Mutations in a minibinder against an HTH hxlR-type domain-containing protein

The target was a bacterial HTH hxlR-type domain-containing protein, with the sequence: MTDLLHGSREVTLFDVYAADCPARDLLSLATGRWAVLVVGALQDGPLRFGALRRRLEGISAKVLTEKLREMEDGGLLDRRVDDRPLAVHYELTPLGRGLVEPLAALRAWAETSCDGARDRTGGATATGG

The starting binder had the sequence: PSAEELVRRVNELYRRYEEAGEVDLWVLLHVQLAAEMLKIAEEAPEHAEPPKKIAEISIRQLQ

Predicted complex (target, then binder):
């Protein structure tokens, strides 16, 4: 009996693949590669767009802008506009801050899974070298 | 803890929040992340420790 939040209709939240799950889009957003990295970059305090972009090497300005907007709309971060000098900062909300530790563990697991896959002992390696 | 024990914890915590009228996006996200990780742990027992750890971390956010 391994029923995760066994399900009557009101506990279908464990069925994250159900079309009517209200948190599905937010979970998908929060576990995306860029969102995980944005959360990690902001864990120590607010950052401006340029600082975020420098920490997320390889992201275009357009993609970062879109991701930040999605995360703001989802309640994971806030955008603050300061006025001396004029600057925009991004900062995690309490919701986003609660994801810092789980998402860091998820990222670490993804990295070790790649190494684990290479650790197969099925045959000879390095015949070309 | 076993995956079965973690499932019981998630169910118990969710019911507490529900009875208090405090289920919001924060609760939903951590419950769903934990559940998804525990399902993966069952499906891939040789790699179960990392997803169980992630589930446990999410569960601690709810305590």
């Amino acid at each position: 009996m391994t029923d995760l939040l066994h399900g009557s209709r009101e506990v279908t939240l464990f069925d994250v693949y159900a079309a009517d799950c209200p948190a599905r889009d937010l979970l998908s957003l929060a576990t995306g590669r860029w969102a995980v990295l944005v959360v990690g970059a902001l864990q120590d305090g607010p950052l401006r767009f340029g600082a975020l972009r420098r920490r997320l090497e390889g992201i275009s300005a357009k993609v970062l802008t879109e991701k930040l907007r999605e995360m703001e709309d989802g309640g994971l971060l806030d955008r603050r506009v300061d006025d001396r000098p004029l600057a925009v900062h991004y900062e995690l909300t309490p919701l986003g801050r609660g994801l810092v530790e789980p998402l860091a563990a998820l990222r670490a697991w993804a990295e070790t899974s790649c190494d684990g896959a290479r650790d197969r002992t099925g045959g000879a390696t390095a015949t070309g070298g | 803890p076993s995956a079965e024990e973690l499932v019981r914890r998630v169910n118990e915590l969710y019911r507490r929040y529900e009875e208090a009228g405090e289920v919001d996006l924060w609760v939903l996200l951590h419950v769903q992340l934990a559940a998804e990780m525990l399902k993966i742990a069952e499906e891939a027992p040789e790699h179960a420790e990392p997803p169980k750890k992630i589930a446990e971390i999410s569960i601690r956010q709810l305590q």

All structures and binding effects described here were computed rather than measured.

The first mutant, Q32→L + E36→D, was a predicted gain for binding. In the binder's second helix, Q32 had rested against target L27, whereas leucine lay against target V16, A23 and R24. E36 had only grazed target L27, but the shorter aspartate formed a salt bridge with target R24. The binder shifted, and either the hydrophobic packing or the charge pairing could have helped. This mutant became the parent sequence.

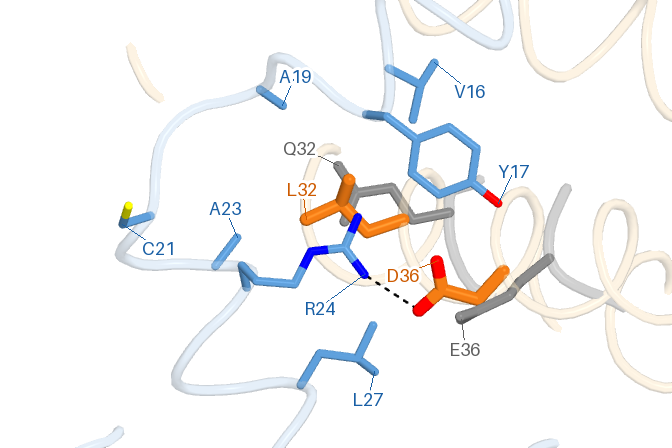
Q32→L + E36→D near target V16, A23, R24 and L27, with old side chains gray, new ones orange and target residues blue. Here and below, any dashes link polar atoms that lie close in one sampled model; the text goes by what most predictions agree on, which may be fewer bonds.

L25→F + L29→I was expected to weaken binding. Both sites lay in the second helix. Phenylalanine exchanged target L26 for P22, while isoleucine kept target L26, L27 and L99 but lost L95. The bulkier ring may have displaced the helix, although the two effects could not be separated.

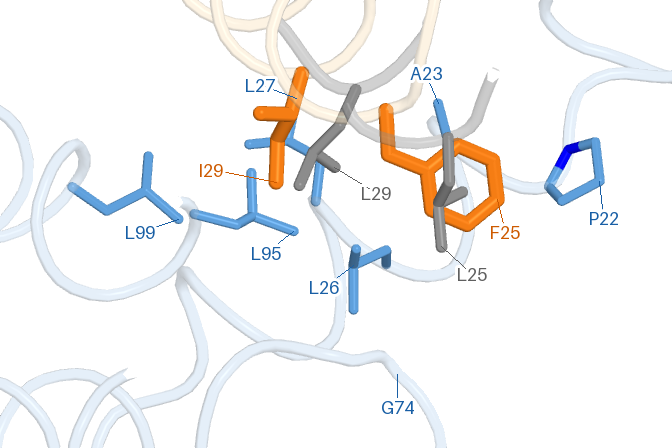
L25→F + L29→I among target P22, A23, L26, L27, L95 and L99.

For L29→V + L32→W, the computed verdict was a severely impaired binder. No reliable binding arrangement emerged. Valine may have underfilled the target's leucine patch, or tryptophan may have crowded target V16, A23 and R24.

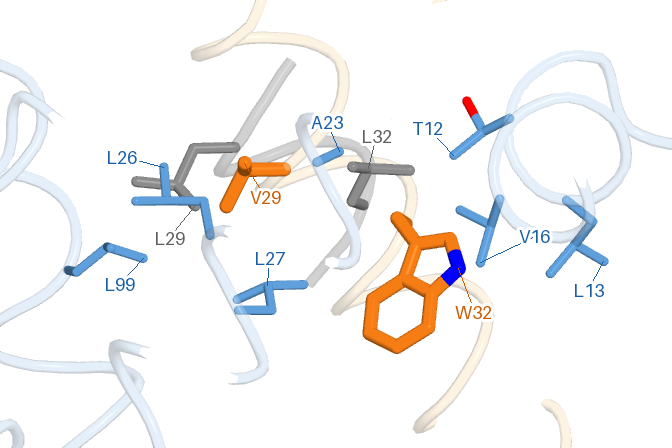
L29→V + L32→W near target V16, A23, L26, L27 and L99.

L29→S + E42→Q was a large predicted loss, and the binder could not be placed with confidence. Its E42 had made no lasting target contact, so the likelier cause was a small, polar serine facing target L26, L27, L95 and L99.

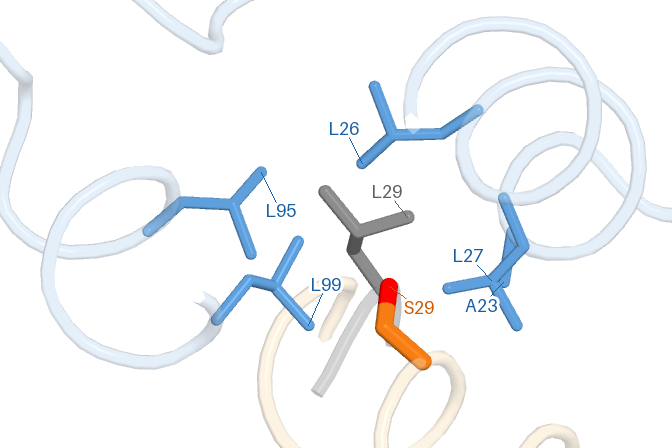
L29→S facing target L26, L27, L95 and L99.

Y14→F + K39→D was expected to weaken binding sharply. Y14, in the first helix, had lain against target V16 and A19, and K39, in the second, against target Y17. One mutation removed a hydroxyl and the other reversed a charge, but the model was too uncertain to show which mattered.

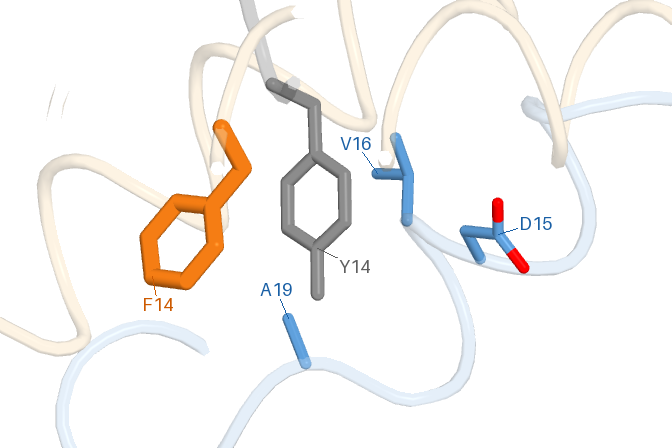
Y14→F beside target V16 and A19, overlaid on the parent's pose.

The D36→I + P51→F variant was modelled as a far poorer binder, with no dependable placement. Isoleucine could not preserve the salt bridge to target R24, and phenylalanine added bulk where the third helix's compact proline had met target W109. Either could have been responsible.

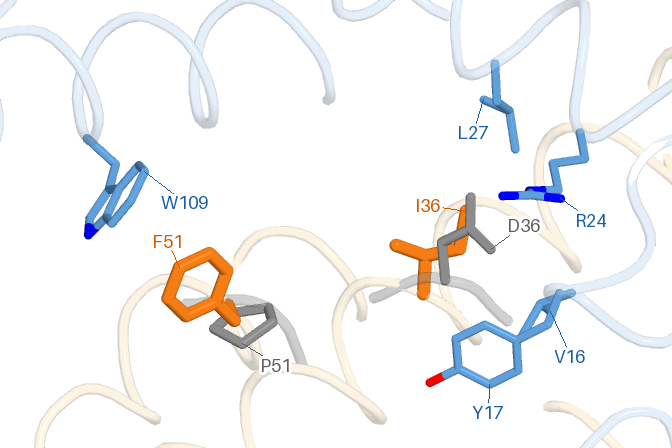
D36→I + P51→F with target R24 and W109.

L29→M + D36→F was a heavy loss for predicted binding. Methionine reached target L76 and kept L95 and L99, but left L26 and L27. Phenylalanine gave up the salt bridge and found no stable partner. The binder moved, plausibly in part because the charge pair had anchored it.

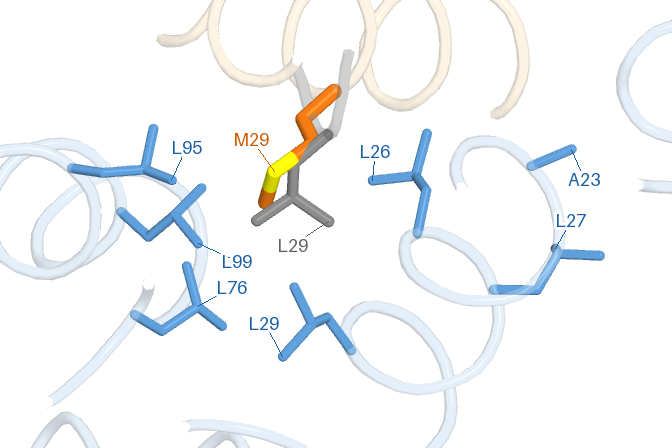
L29→M among target L26, L27, L76, L95 and L99.

W26→R + V31→A was expected to strengthen binding. In the second helix, arginine retained tryptophan's contact with target L95, presumably through its aliphatic stem, but lost G98. Alanine, like valine, only brushed target V16. Binder D36 gained hydrogen bonds to target Y17, one involving the backbone, suggesting that reduced bulk let the helix settle. Both mutations entered the parent sequence.

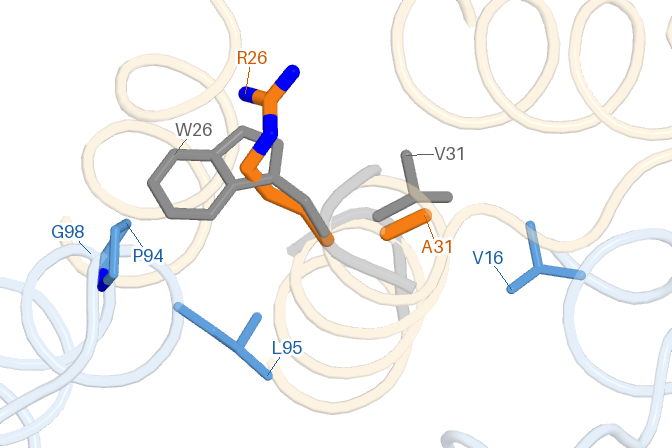
W26→R + V31→A near target V16, L95 and G98.

For L33→H + I54→V, the prediction was a badly impaired binder of uncertain position. L33 had covered target L27, and I54, in the third helix, had nestled against target A105, L106 and W109. Added polarity at the first site or a shorter side chain at the second may have spoiled this hydrophobic packing.

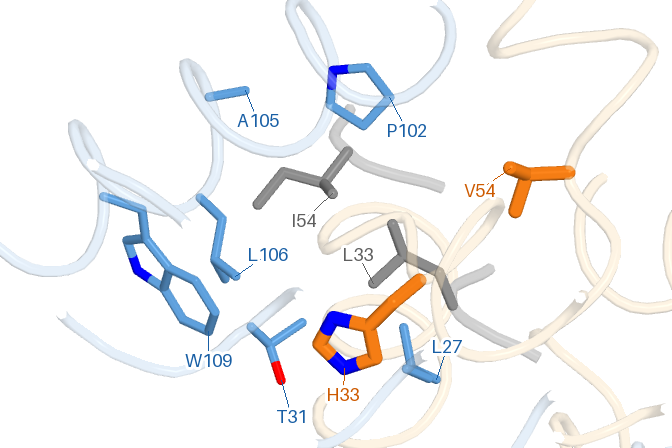
L33→H + I54→V near target L27, A105, L106 and W109, overlaid on the parent's pose.

V10→L + L29→I was a computed gain for binding. Position 10, in the first helix, had no persistent target contact before or after, and isoleucine kept only target L26 and L99. The binder shifted, bringing its N11 onto target V11 and its H30 onto target L99, while losing the D36 backbone hydrogen bond and the packing of its Q61. The benefit may have come from this repositioning. Since L29→I had fared worse alongside L25→F, its value seemed to depend on context. The pair was carried forward.

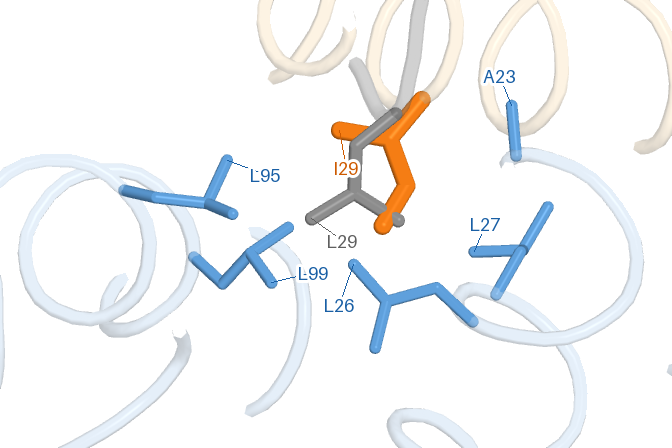
L29→I among target L26, L27, L95 and L99.

R15→E + I40→T was expected to weaken binding greatly, and gave no convincing complex. Binder R15 had not consistently touched the target, whereas I40 had pressed against target W109. A smaller, polar threonine probably suited that ring poorly, although the charge reversal could also have contributed.

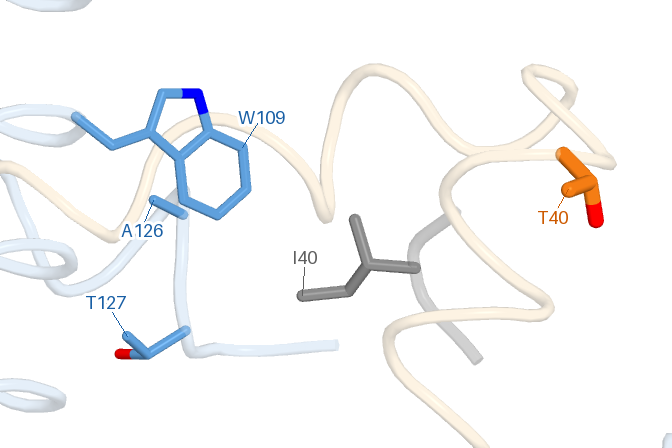
I40→T beside target W109, overlaid on the parent's pose.

The computed verdict on L25→F + A31→D was a much poorer binder that could not be reliably positioned. L25 had fitted against target A23, L26 and L95, and A31 against target V16. Phenylalanine again appeared in a losing pair, but a charge beside the nonpolar valine was an equally plausible cause.

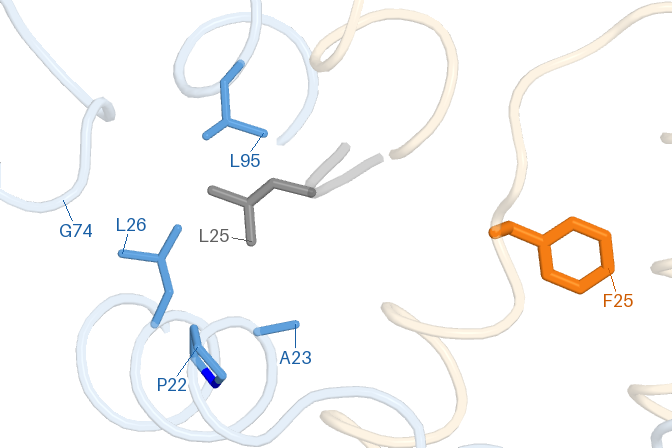
L25→F near target A23, L26 and L95, overlaid on the parent's pose.

L25→Q + E42→D was roughly neutral for predicted binding. Glutamine kept target L26 but lost A23 and L95, and position 42 stayed out of steady contact. Position 25 thus appeared to tolerate an unbranched polar side chain. The parent sequence was retained.

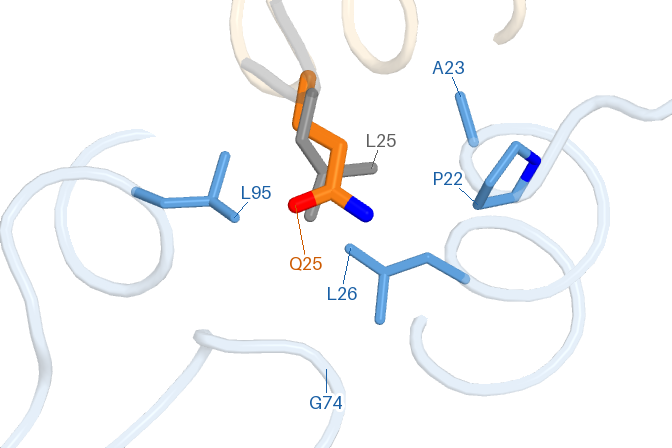
L25→Q near target A23, L26 and L95.

V7→R + L38→Q was expected to weaken binding drastically, leaving the complex unresolved. Neither binder residue had maintained a target contact, so the interface offered no explanation. Replacing two hydrophobic residues may have disturbed the binder's own fold.

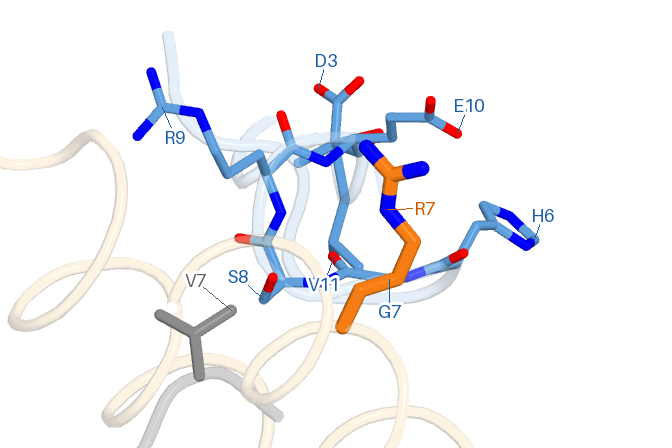
V7→R near target residues H6 to V11, overlaid on the parent's pose.

The L32→F + L33→E variant was modelled as severely impaired, with no trustworthy placement. L32 had sat among target V16, Y17, A23 and R24, where an aromatic ring may have been too large, as tryptophan may have been earlier. Glutamate also put a charge where L33 had covered target L27.

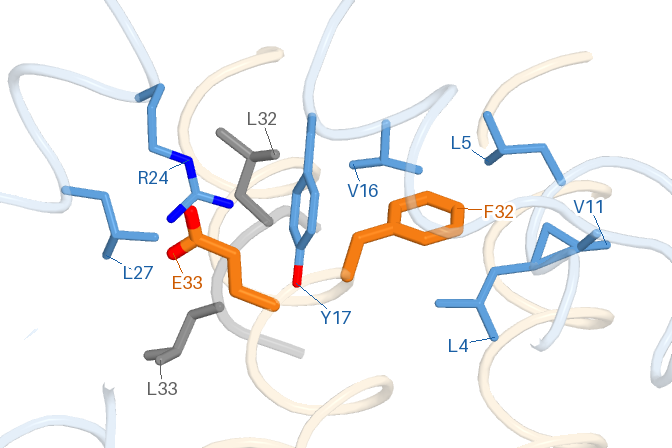
L32→F + L33→E near target V16, Y17, R24 and L27, overlaid on the parent's pose.

E4→Y + A35→W was approximately binding-neutral in the predictions. Binder position 4 still had no lasting partner. Tryptophan lay against target L13 and Y17, which alanine had scarcely reached, but the binder shifted and D36 lost its hydrogen bond to Y17, perhaps cancelling the benefit. The parent sequence was unchanged.

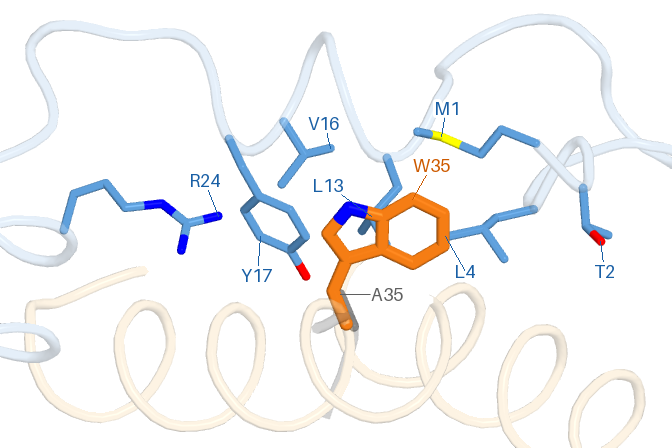
A35→W beside target L13 and Y17, with V16 and R24 also drawn.

K39→N + Q61→R was expected to weaken binding steeply, and yielded no credible arrangement. K39 had only skimmed target L13 and Y17, and Q61, in the third helix, target G98, E101 and P102. Such faint contacts did not account for the result.

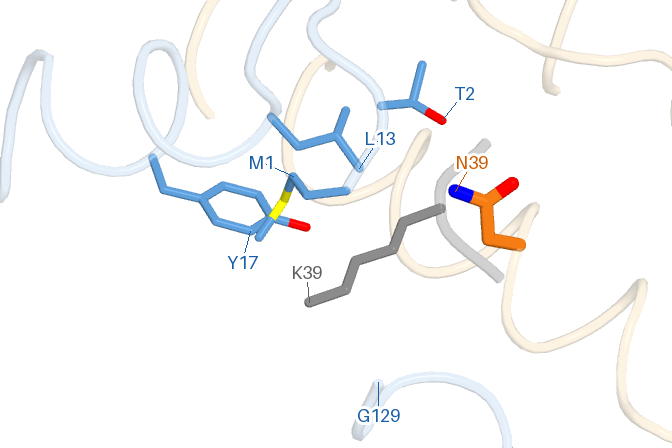
K39→N near target L13 and Y17, overlaid on the parent's pose.

The best design was therefore the tenth mutant, carrying V10→L + W26→R + L29→I + V31→A + Q32→L + E36→D. Its interface was modelled with confidence, and its predicted binding was far better than that of the starting binder. Its sequence was: PSAEELVRRLNELYRRYEEAGEVDLRVLIHALLAADMLKIAEEAPEHAEPPKKIAEISIRQLQ

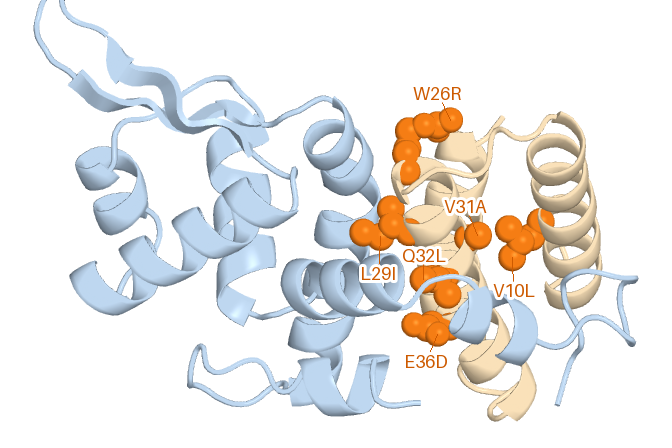
The final complex, with the target pale blue, the binder pale orange and the side chains that differ from the start as orange spheres.

Overall, the predictions favored a largely hydrophobic interface carried by the binder's second and third helices. They preferred leucine or isoleucine at 29 against target L26 and L99, leucine at 32 between target V16 and R24, and leucine at 33 over target L27. Binder M37, I40, P50, P51 and I54 supplied nonpolar packing around target W109. Polar anchoring came from binder D36, paired with target R24 and Y17, and from binder R60, paired with target E101. The best design also had arginine at 26 and a small alanine at 31, while glutamine at 25 and tryptophan at 35 were tolerated.

Because mutations came in pairs, the warnings were provisional. The predictions disfavored aromatic rings at binder positions 25, 32 and 51, smaller side chains at 29 and 54, polar or charged residues at 31, 33 and 40, and hydrophobic replacements for D36. They also argued for caution at positions with little target contact, including 7, 38 and 39.